Target, interleukin-9 from a turtle (Testudines): MLSYIVFCCGLLCVQAHMYCRVEEIIRNTHELLAENFETCDCSLTSSCLCLPISWTGCELSCFVDGFKRMNETLQVGVDVRDTIRHVHRSLSQLQKKTCKNLLTCRGPCHTNSTGNIEKFLTLVKTTFQQVRKEKSGKK
Starting binder, a nanobody: QVQLVESGGGLVQAGGSLRLSCAASGFTENPVFMYWYRQAPGKEREWVAAILRDESRTEYADSVKGRFTISRDNAKNTVYLQMNSLKPEDTAVYYCYVPLLDSYWGQGTQVTVSA

This is the structural model for those sequences.
Amino acid sequence: MLSYIVFCCGLLCVQAHMYCRVEEIIRNTHELLAENFETCDCSLTSSCLCLPISWTGCELSCFVDGFKRMNETLQVGVDVRDTIRHVHRSLSQLQKKTCKNLLTCRGPCHTNSTGNIEKFLTLVKTTFQQVRKEKSGKK
Amino acid sequence: QVQLVESGGGLVQAGGSLRLSCAASGFTENPVFMYWYRQAPGKEREWVAAILRDESRTEYADSVKGRFTISRDNAKNTVYLQMNSLKPEDTAVYYCYVPLLDSYWGQGTQVTVSA
Repeated sequence: MLSYIVFCCGLLCVQAHMYCRVEEIIRNTHELLAENFETCDCSLTSSCLCLPISWTGCELSCFVDGFKRMNETLQVGVDVRDTIRHVHRSLSQLQKKTCKNLLTCRGPCHTNSTGNIEKFLTLVKTTFQQVRKEKSGKK
Repeated sequence: QVQLVESGGGLVQAGGSLRLSCAASGFTENPVFMYWYRQAPGKEREWVAAILRDESRTEYADSVKGRFTISRDNAKNTVYLQMNSLKPEDTAVYYCYVPLLDSYWGQGTQVTVSA
């Protein structure tokens, strides 16, 4: 009876964490970072895709907008495009649904500055890595 | 519990200087971004400055560029805002902000710049 209860509680905790999609966002963003997208200086040229790397207000909206633009703009193979779409969908679900133990901000993206895809993806990954660490802190 | 505590505000004459501090506690590690915002009476809260954890990048609103400097001490988990050449238009409550999807805000510190 006790081991049965502990097993069920542990399983529910794992499912709640996976429901918030934090692990898959980290993993898929890490995969995209390996794709050697063009590196440009967004302060010098407008010929490359430049994405939010600093913002006012809600960062989640900026992440969603950035992945939407990547999906609409980049010429990539099917596997890479599917990964971009998957992250965009995961982020969009976080905007729409309240996750237990993860409150998310609301509001539009107001971009302060832009950077290349590598800088944008690095910020997404490092933000969610810290979110993961803070959620395991048990407060 | 996460806490952000601002300090260093006060009354200063135009042209003067102040240094604000924001001590962060309760995070498992130093936040990736730390921000300063401000809110003048009757106005919306506006962004002032941002700094990354590795201090390689700082960003400023156009209205404060060249006058304000953001810095951080990761050993103390504290962010600073050095405000020089202060103007009456800088009068506001200044807030520390950490964006980790859960939007952590401090209680604010008042800055008043007299003509």

Interleukin-9 is a cytokine, a small signalling protein of the immune system. All structures here are modelled, and whether a mutation strengthens, weakens or leaves binding unchanged is computed, not measured. Residues are numbered sequentially along each chain.

The site combines a strand (I53 to T56), a loop (N101 to C105) and the face of a long helix (K119 to K135). W55, L123, F128 and V131 offer greasy surface, while K133, E134 and K135 bring charge to the helix end. In the starting model, the nanobody's CDR1 lies along the helix and reaches the strand. F27 and T28 meet the target's E134, E29 pairs with K133, V32 packs on T126, and F33 packs on W55 and L123. From CDR3, L100 and L101 cover Q130, F128 and V131, and D102 sits against L103. CDR2 adds smaller contacts through R57 and E59.

## Variant 1: positions 100 and 102

The first variant combines L to N at position 100 with D to E at position 102, both in CDR3. In the starting design, L100 packs on the target's Q130 and V131, and D102 packs on L103. The pair is predicted to diminish binding greatly, so the starting design remains the current lead. The model no longer places either new residue reliably against the target. Asparagine is polar and probably covers V131 less well than leucine, but this variant cannot separate the two mutations.

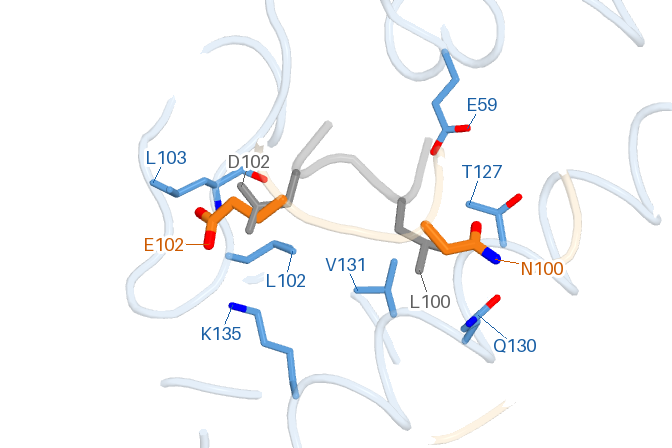
L to N at position 100 and D to E at position 102, laid onto the earlier design's pose near target residues Q130, V131 and L103, with old side chains gray, new ones orange and target residues blue. Only one of the repeated predictions is pictured each time, with dashes for its possible hydrogen bonds; a bond that most other predictions lack is treated as absent in the text.

## Variant 2: positions 33 and 35

Here F to Y at position 33 joins Y to F at position 35, moving a hydroxyl group from one CDR1 ring to another. F33 packs on the target's W55 and L123, whereas Y35 only grazes W55. Together the mutations are predicted to boost binding, and both carry forward in the current lead. Y33 keeps its packing, adds I53, and forms a side-chain hydrogen bond to the backbone of I53. F35 now packs on S54 and W55. The likely reason is that each ring suits its surroundings better, one with a polar partner and one without, though the shares of credit are unknown.

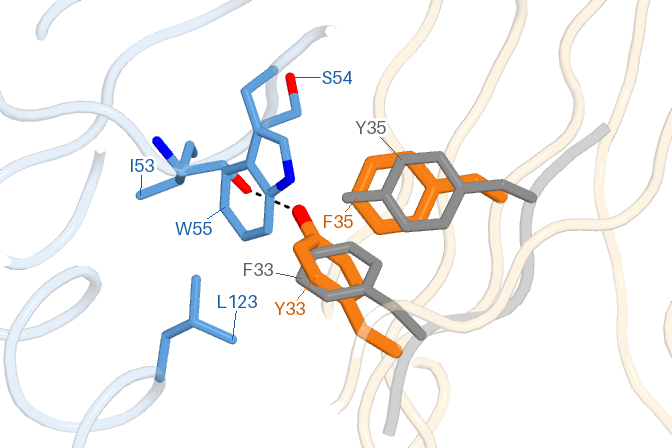
F to Y at position 33 and Y to F at position 35, beside target residues I53, S54, W55 and L123.

## Variant 3: position 35

This variant makes a single mutation, F to L at position 35. In the current lead, F35 packs on the target's S54 and W55. Binding is predicted to diminish, and F35 stays. L35 makes no lasting contact with the target, and the backbone hydrogen bond from the binder's L100 to the target's E59 is lost as well. Leucine is greasy but smaller than phenylalanine and has no aromatic ring, which probably leaves W55 without its partner.

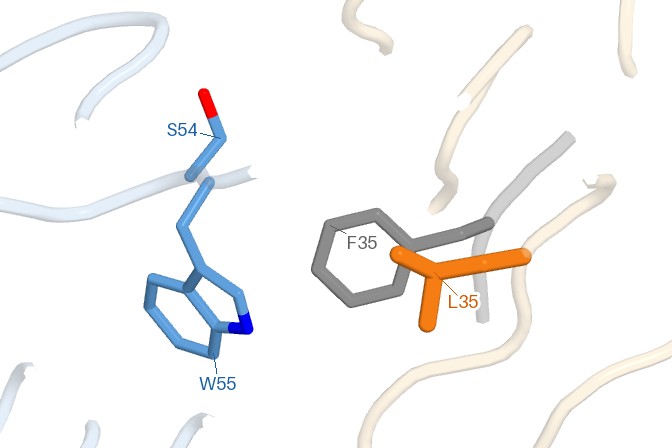
F to L at position 35, beside target residues S54 and W55.

## Variant 4: positions 32 and 33

Two neighbors in CDR1 change: V to Q at position 32 and Y to F at position 33. V32 packs on the target's T126 and Q130 and forms a backbone hydrogen bond to Q130; Y33 packs on I53, W55 and L123 and bonds to the backbone of I53. The model predicts a large loss of binding, leaving the current lead as it was. Neither new side chain has a dependable position at the interface. Glutamine brings polarity to a spot where valine packs, and phenylalanine lacks the hydroxyl that Y33 uses, so either change could contribute.

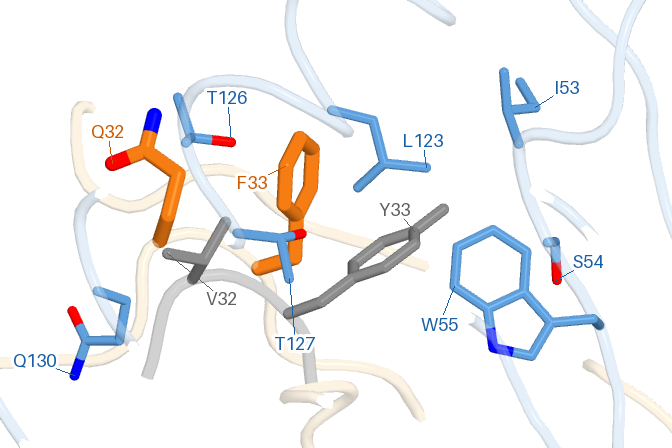
V to Q at position 32 and Y to F at position 33, near target residues I53, W55, L123, T126 and Q130.

## Variant 5: position 27

At the start of CDR1, the mutation is F to D at position 27. F27 packs on the target's E134, near the end of the helix. This single change is predicted to diminish binding severely, and F27 is retained. The modelled interface is no longer reliable. Aspartate gives up the large ring and brings a negative charge toward E134, itself negative, so repulsion is a plausible cause.

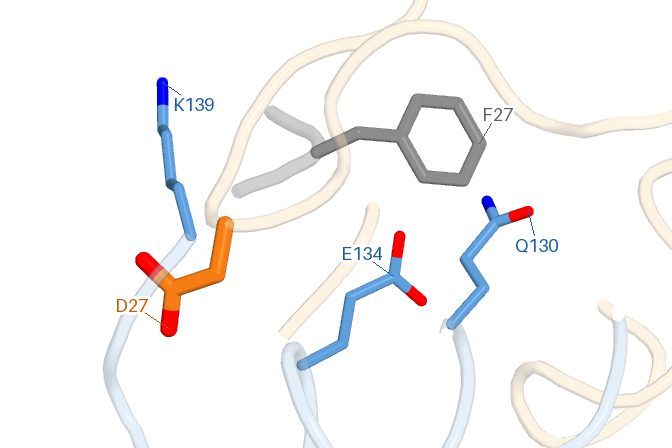
F to D at position 27, near target residues Q130 and E134.

## Variant 6: positions 32 and 97

V to P at position 32 is paired with Y to L at position 97, at the start of CDR3. V32 has the contacts with T126 and Q130 described above, while Y97 comes only marginally close to the target's W55 and G57. Predicted binding falls sharply, and neither mutation is kept. No trustworthy contacts remain for either residue. Proline restricts the backbone, which may disturb the stretch that bonds to Q130, but the effect of Y97 to L is not isolated.

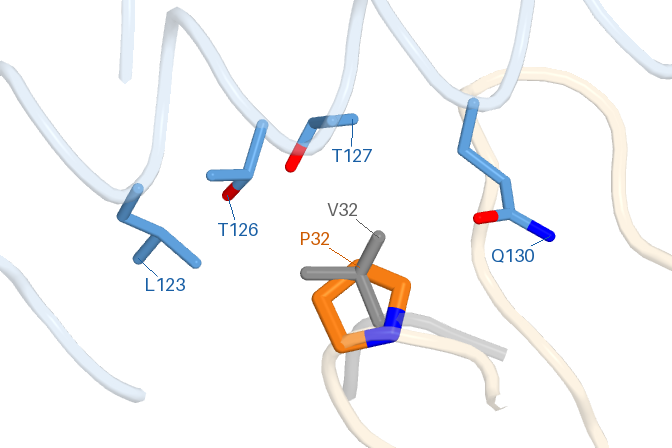
V to P at position 32, near target residues L123, T126 and Q130.

## Variant 7: positions 26 and 27

This variant joins G to Y at position 26 with F to L at position 27. G26 lies at the edge of the interface, just within reach of the target's E134, on which F27 packs. The combination is predicted to diminish binding by a large margin, so the current lead holds. Even so, L27 still packs on E134, and Y26 gains nothing firm. Packing is lost elsewhere, between E29 and Q130, Y37 and T56, and R57 and K119. These modest shifts do not fully explain the size of the drop; the far bulkier tyrosine and the missing ring at position 27 are both possible causes.

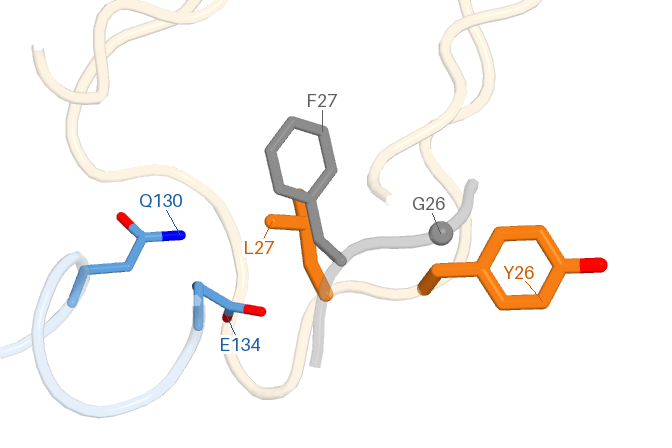
G to Y at position 26 and F to L at position 27, near target residues Q130 and E134.

## Variant 8: positions 33 and 53

Y to R at position 33 comes with R to P at position 53 in CDR2. Y33 packs on the target's I53, W55 and L123 and bonds to the backbone of I53, while the binder's R53 has only a marginal contact with Q130. A large loss of binding is predicted, and both original residues stay. This happens despite new contacts: R33 forms a salt bridge with the target's E59 and a hydrogen bond to T127, and P53 packs on L123 and T126. F35, however, no longer packs on W55. The new charge pair apparently does not repay what is lost, although the two mutations remain entangled.

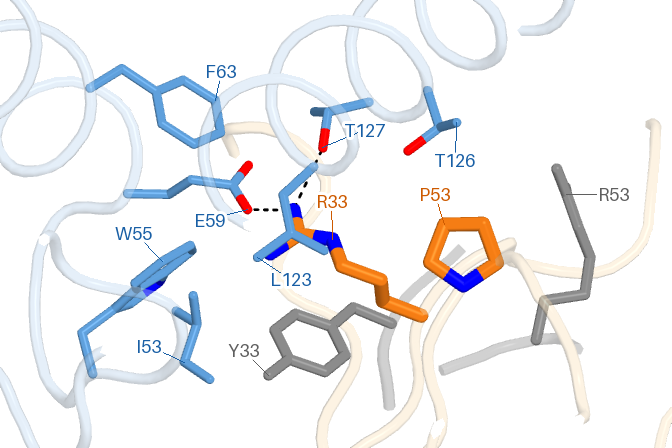
Y to R at position 33 and R to P at position 53, near target residues W55, E59, L123 and T126.

## Variant 9: position 33

Now Y to R at position 33 is tested alone, against the same tyrosine contacts with I53, W55 and L123. Binding is again predicted to diminish greatly, so this mutation is harmful without any help from position 53. R33 keeps the hydrogen bond to the backbone of I53 and still packs on W55 and L123. Around it, F35 and P99 lose their packing on W55, and L100 loses its backbone bond to the target's E59. A charged side chain probably sits less comfortably than an aromatic ring in this largely greasy pocket.

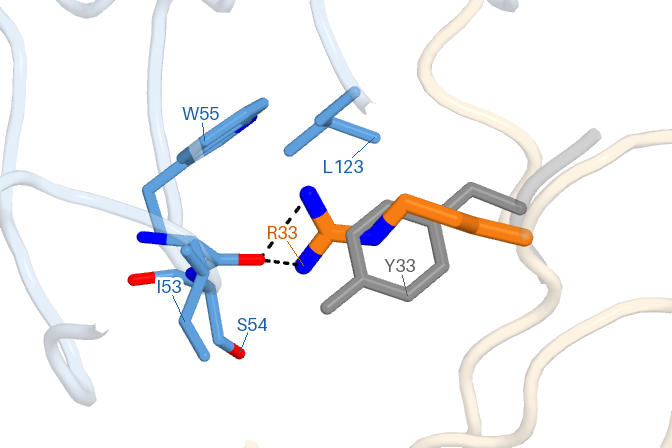
Y to R at position 33, beside target residues I53, S54, W55 and L123.

## Variant 10: position 101

In CDR3, L becomes I at position 101. L101 packs on the target's F63, L102, T127, F128 and V131, and its backbone bonds to E59 and C105. Though the change looks mild, the model predicts a large drop in binding, and L101 stays. I101 keeps the greasy packing and the bond to E59 but loses the backbone pairing with C105. In CDR1, E29 loses its backbone bond to E134. Isoleucine is as greasy as leucine but differently shaped, so fit, rather than polarity, is the likelier problem.

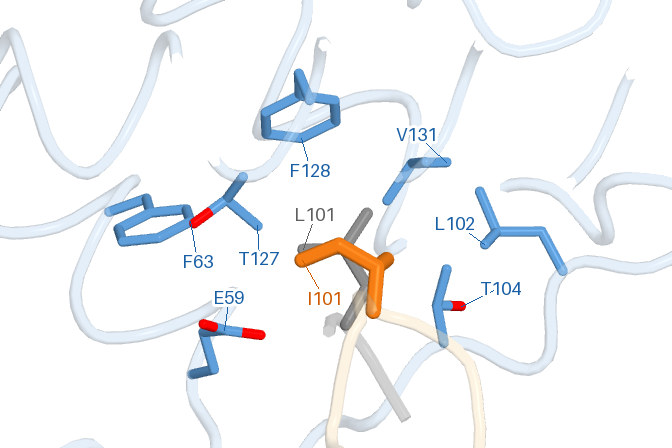
L to I at position 101, among target residues E59, F63, T127, F128 and V131.

## Variant 11: position 30

The mutation is N to S at position 30 in CDR1. N30 sits at the rim and makes only a faint contact with the target's Q130. This variant is predicted to boost binding, and S30 enters the current lead. Its contact with Q130 is just as faint as before, and no others change. The contacts therefore offer no explanation for the gain.

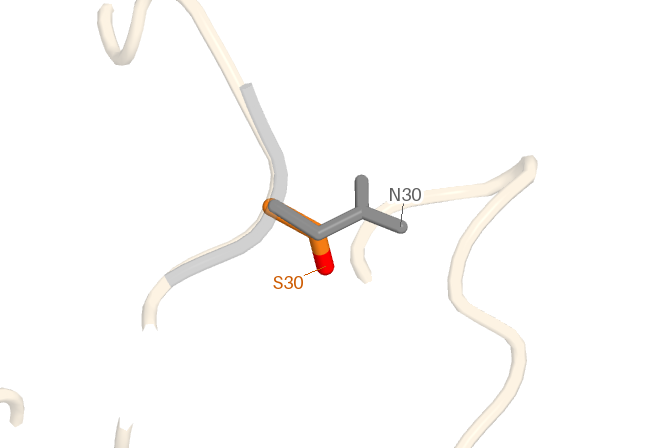
N to S at position 30, with no target residue close enough to be drawn.

## Variant 12: position 35

Position 35 returns with F to I. F35 packs on the target's S54 and W55. The prediction is a large reduction in binding, and phenylalanine is kept. I35 has no stable contact with the target, and neighboring Y33 loses its packing on L123. As an inference, a smaller side chain without a ring cannot replace phenylalanine beside W55.

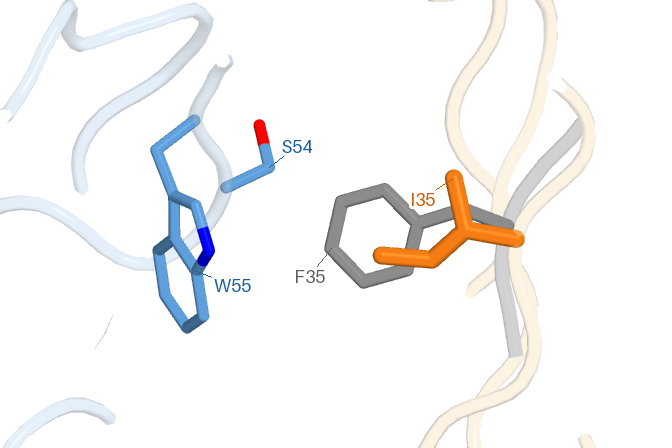
F to I at position 35, beside target residues S54 and W55.

## Variant 13: position 102

D to E at position 102 is now tested alone. D102 packs on the target's L103. Binding is predicted to improve, and E102 joins the current lead. The new side chain packs on L102 and L103, bonds to the backbone of L103 and forms a salt bridge with K135. Glutamate carries the same negative charge as aspartate on a longer side chain, which probably helps it reach the lysine.

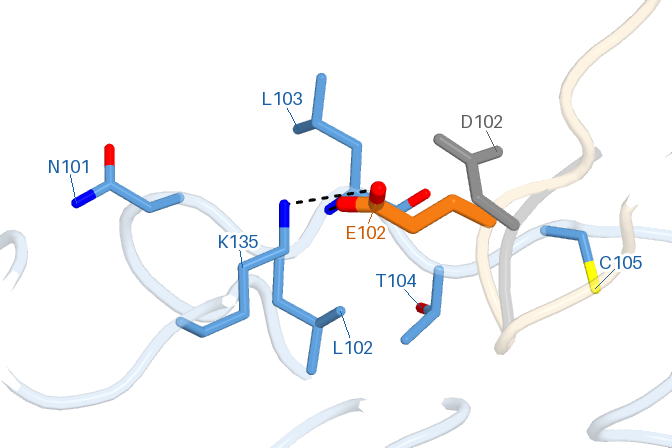
D to E at position 102, near target residues L102, L103 and K135.

## Variant 14: positions 29 and 33

E to F at position 29 accompanies Y to S at position 33. E29 forms a salt bridge with the target's K133, packs on Q130 and makes backbone bonds to Q130 and E134; Y33 holds I53, W55 and L123. Together the mutations are predicted to diminish binding drastically, and neither is adopted. The model gives no credible placement for F29 or S33. Phenylalanine cannot pair with K133, and serine is too small to replace tyrosine's packing, so both may share the blame.

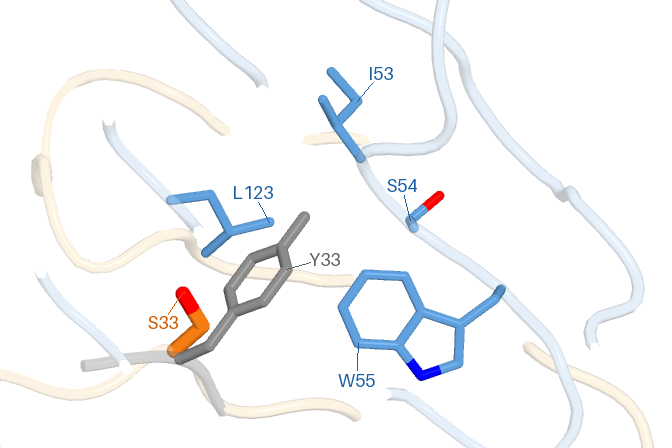
Y to S at position 33, laid onto the earlier design's pose beside target residues I53, W55 and L123.

## Variant 15: position 101

L to I at position 101 is repeated, this time with S30 and E102 present. L101 packs on the target's L60, F63, T127, F128 and V131, with backbone bonds to E59 and C105. Binding is still predicted to diminish, though less severely than before, and leucine remains. I101 keeps both backbone bonds and most of the packing, losing L60 while touching E59 and T104. With so much preserved, the contacts account for little of the loss; the difference in side-chain shape remains a tentative reason.

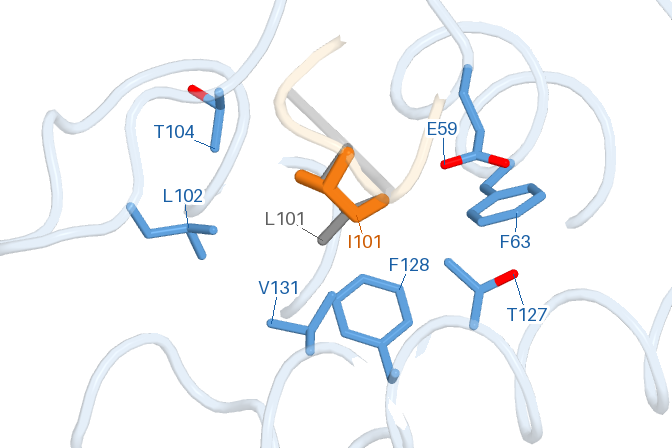
L to I at position 101, among target residues E59, F63, T104, F128 and V131.

## Variant 16: positions 29 and 32

E to F at position 29 is combined with V to I at position 32. E29 pairs with the target's K133, and V32 packs on T126 and Q130. A large fall in binding is predicted, so the current lead is unchanged. Neither replacement settles into a reliable position. Losing the negative charge opposite K133 is a likely contributor, but the slightly larger isoleucine cannot be cleared.

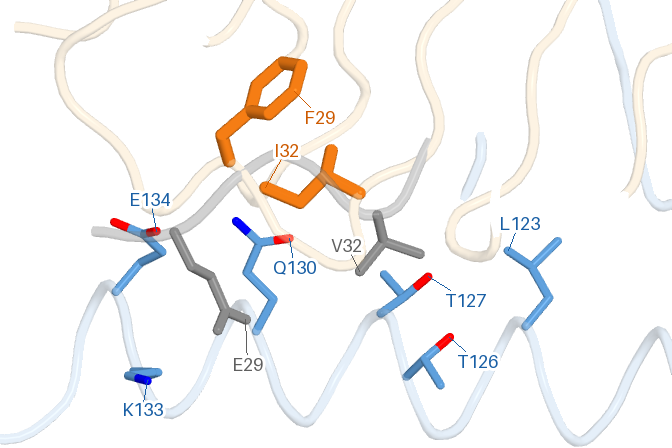
E to F at position 29 and V to I at position 32, laid onto the earlier design's pose near target residues T126, Q130, K133 and E134.

## Variant 17: position 32

The last variant changes V to T at position 32. V32 packs on the target's T126 and Q130, and its backbone bonds to Q130. Binding is predicted to diminish greatly, and valine stays. T32 keeps the backbone bond and even adds a side-chain hydrogen bond to Q130, but its packing on T126 and Q130 disappears. Threonine is close to valine in size but more polar, which suggests that greasy contact matters more here than an extra hydrogen bond.

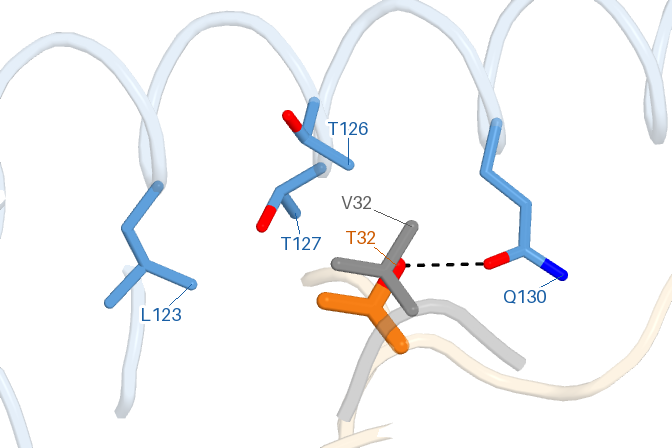
V to T at position 32, near target residues L123, T126 and Q130.

## The final design

The best design carries four mutations: N to S at position 30, F to Y at position 33, Y to F at position 35 and D to E at position 102. Its binding is predicted to be far stronger than that of the starting design.

Final binder: QVQLVESGGGLVQAGGSLRLSCAASGFTESPVYMFWYRQAPGKEREWVAAILRDESRTEYADSVKGRFTISRDNAKNTVYLQMNSLKPEDTAVYYCYVPLLESYWGQGTQVTVSA

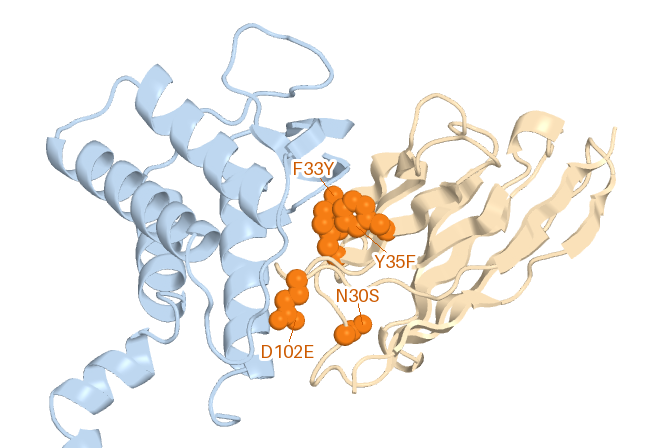
The whole final complex, with the target pale blue, the binder pale orange and the side chains that differ from the start shown as orange spheres.

## What this target wants from a binder

The predictions favor a mostly greasy, aromatic CDR1 and CDR3 with charges placed at the edges. Beside the target's W55, position 35 calls for phenylalanine; leucine and isoleucine both lose the contact. Position 33 favors tyrosine, which combines ring packing with a bond to the backbone of I53. Arginine is harmful there even alone, while phenylalanine and serine fail only in combinations.

Against the helix, position 32 favors valine. Threonine alone costs binding, and glutamine, proline and isoleucine appear only in losing pairs. Position 101 favors leucine over isoleucine in both tests. Leucine also seems right at position 100: asparagine fails alongside E102, a mutation that helps when made alone in a later lead.

At the charged end of the helix, glutamate at position 102 suits K135, and glutamate at position 29 probably suits K133, though its loss is never tested alone. An aromatic residue at position 27 is favored near E134, where aspartate is a poor choice. Serine at position 30 is favored too, for reasons the contacts do not show. Above all, the predictions advise against trading greasy packing for a new polar contact, as arginine at position 33 and threonine at position 32 both do.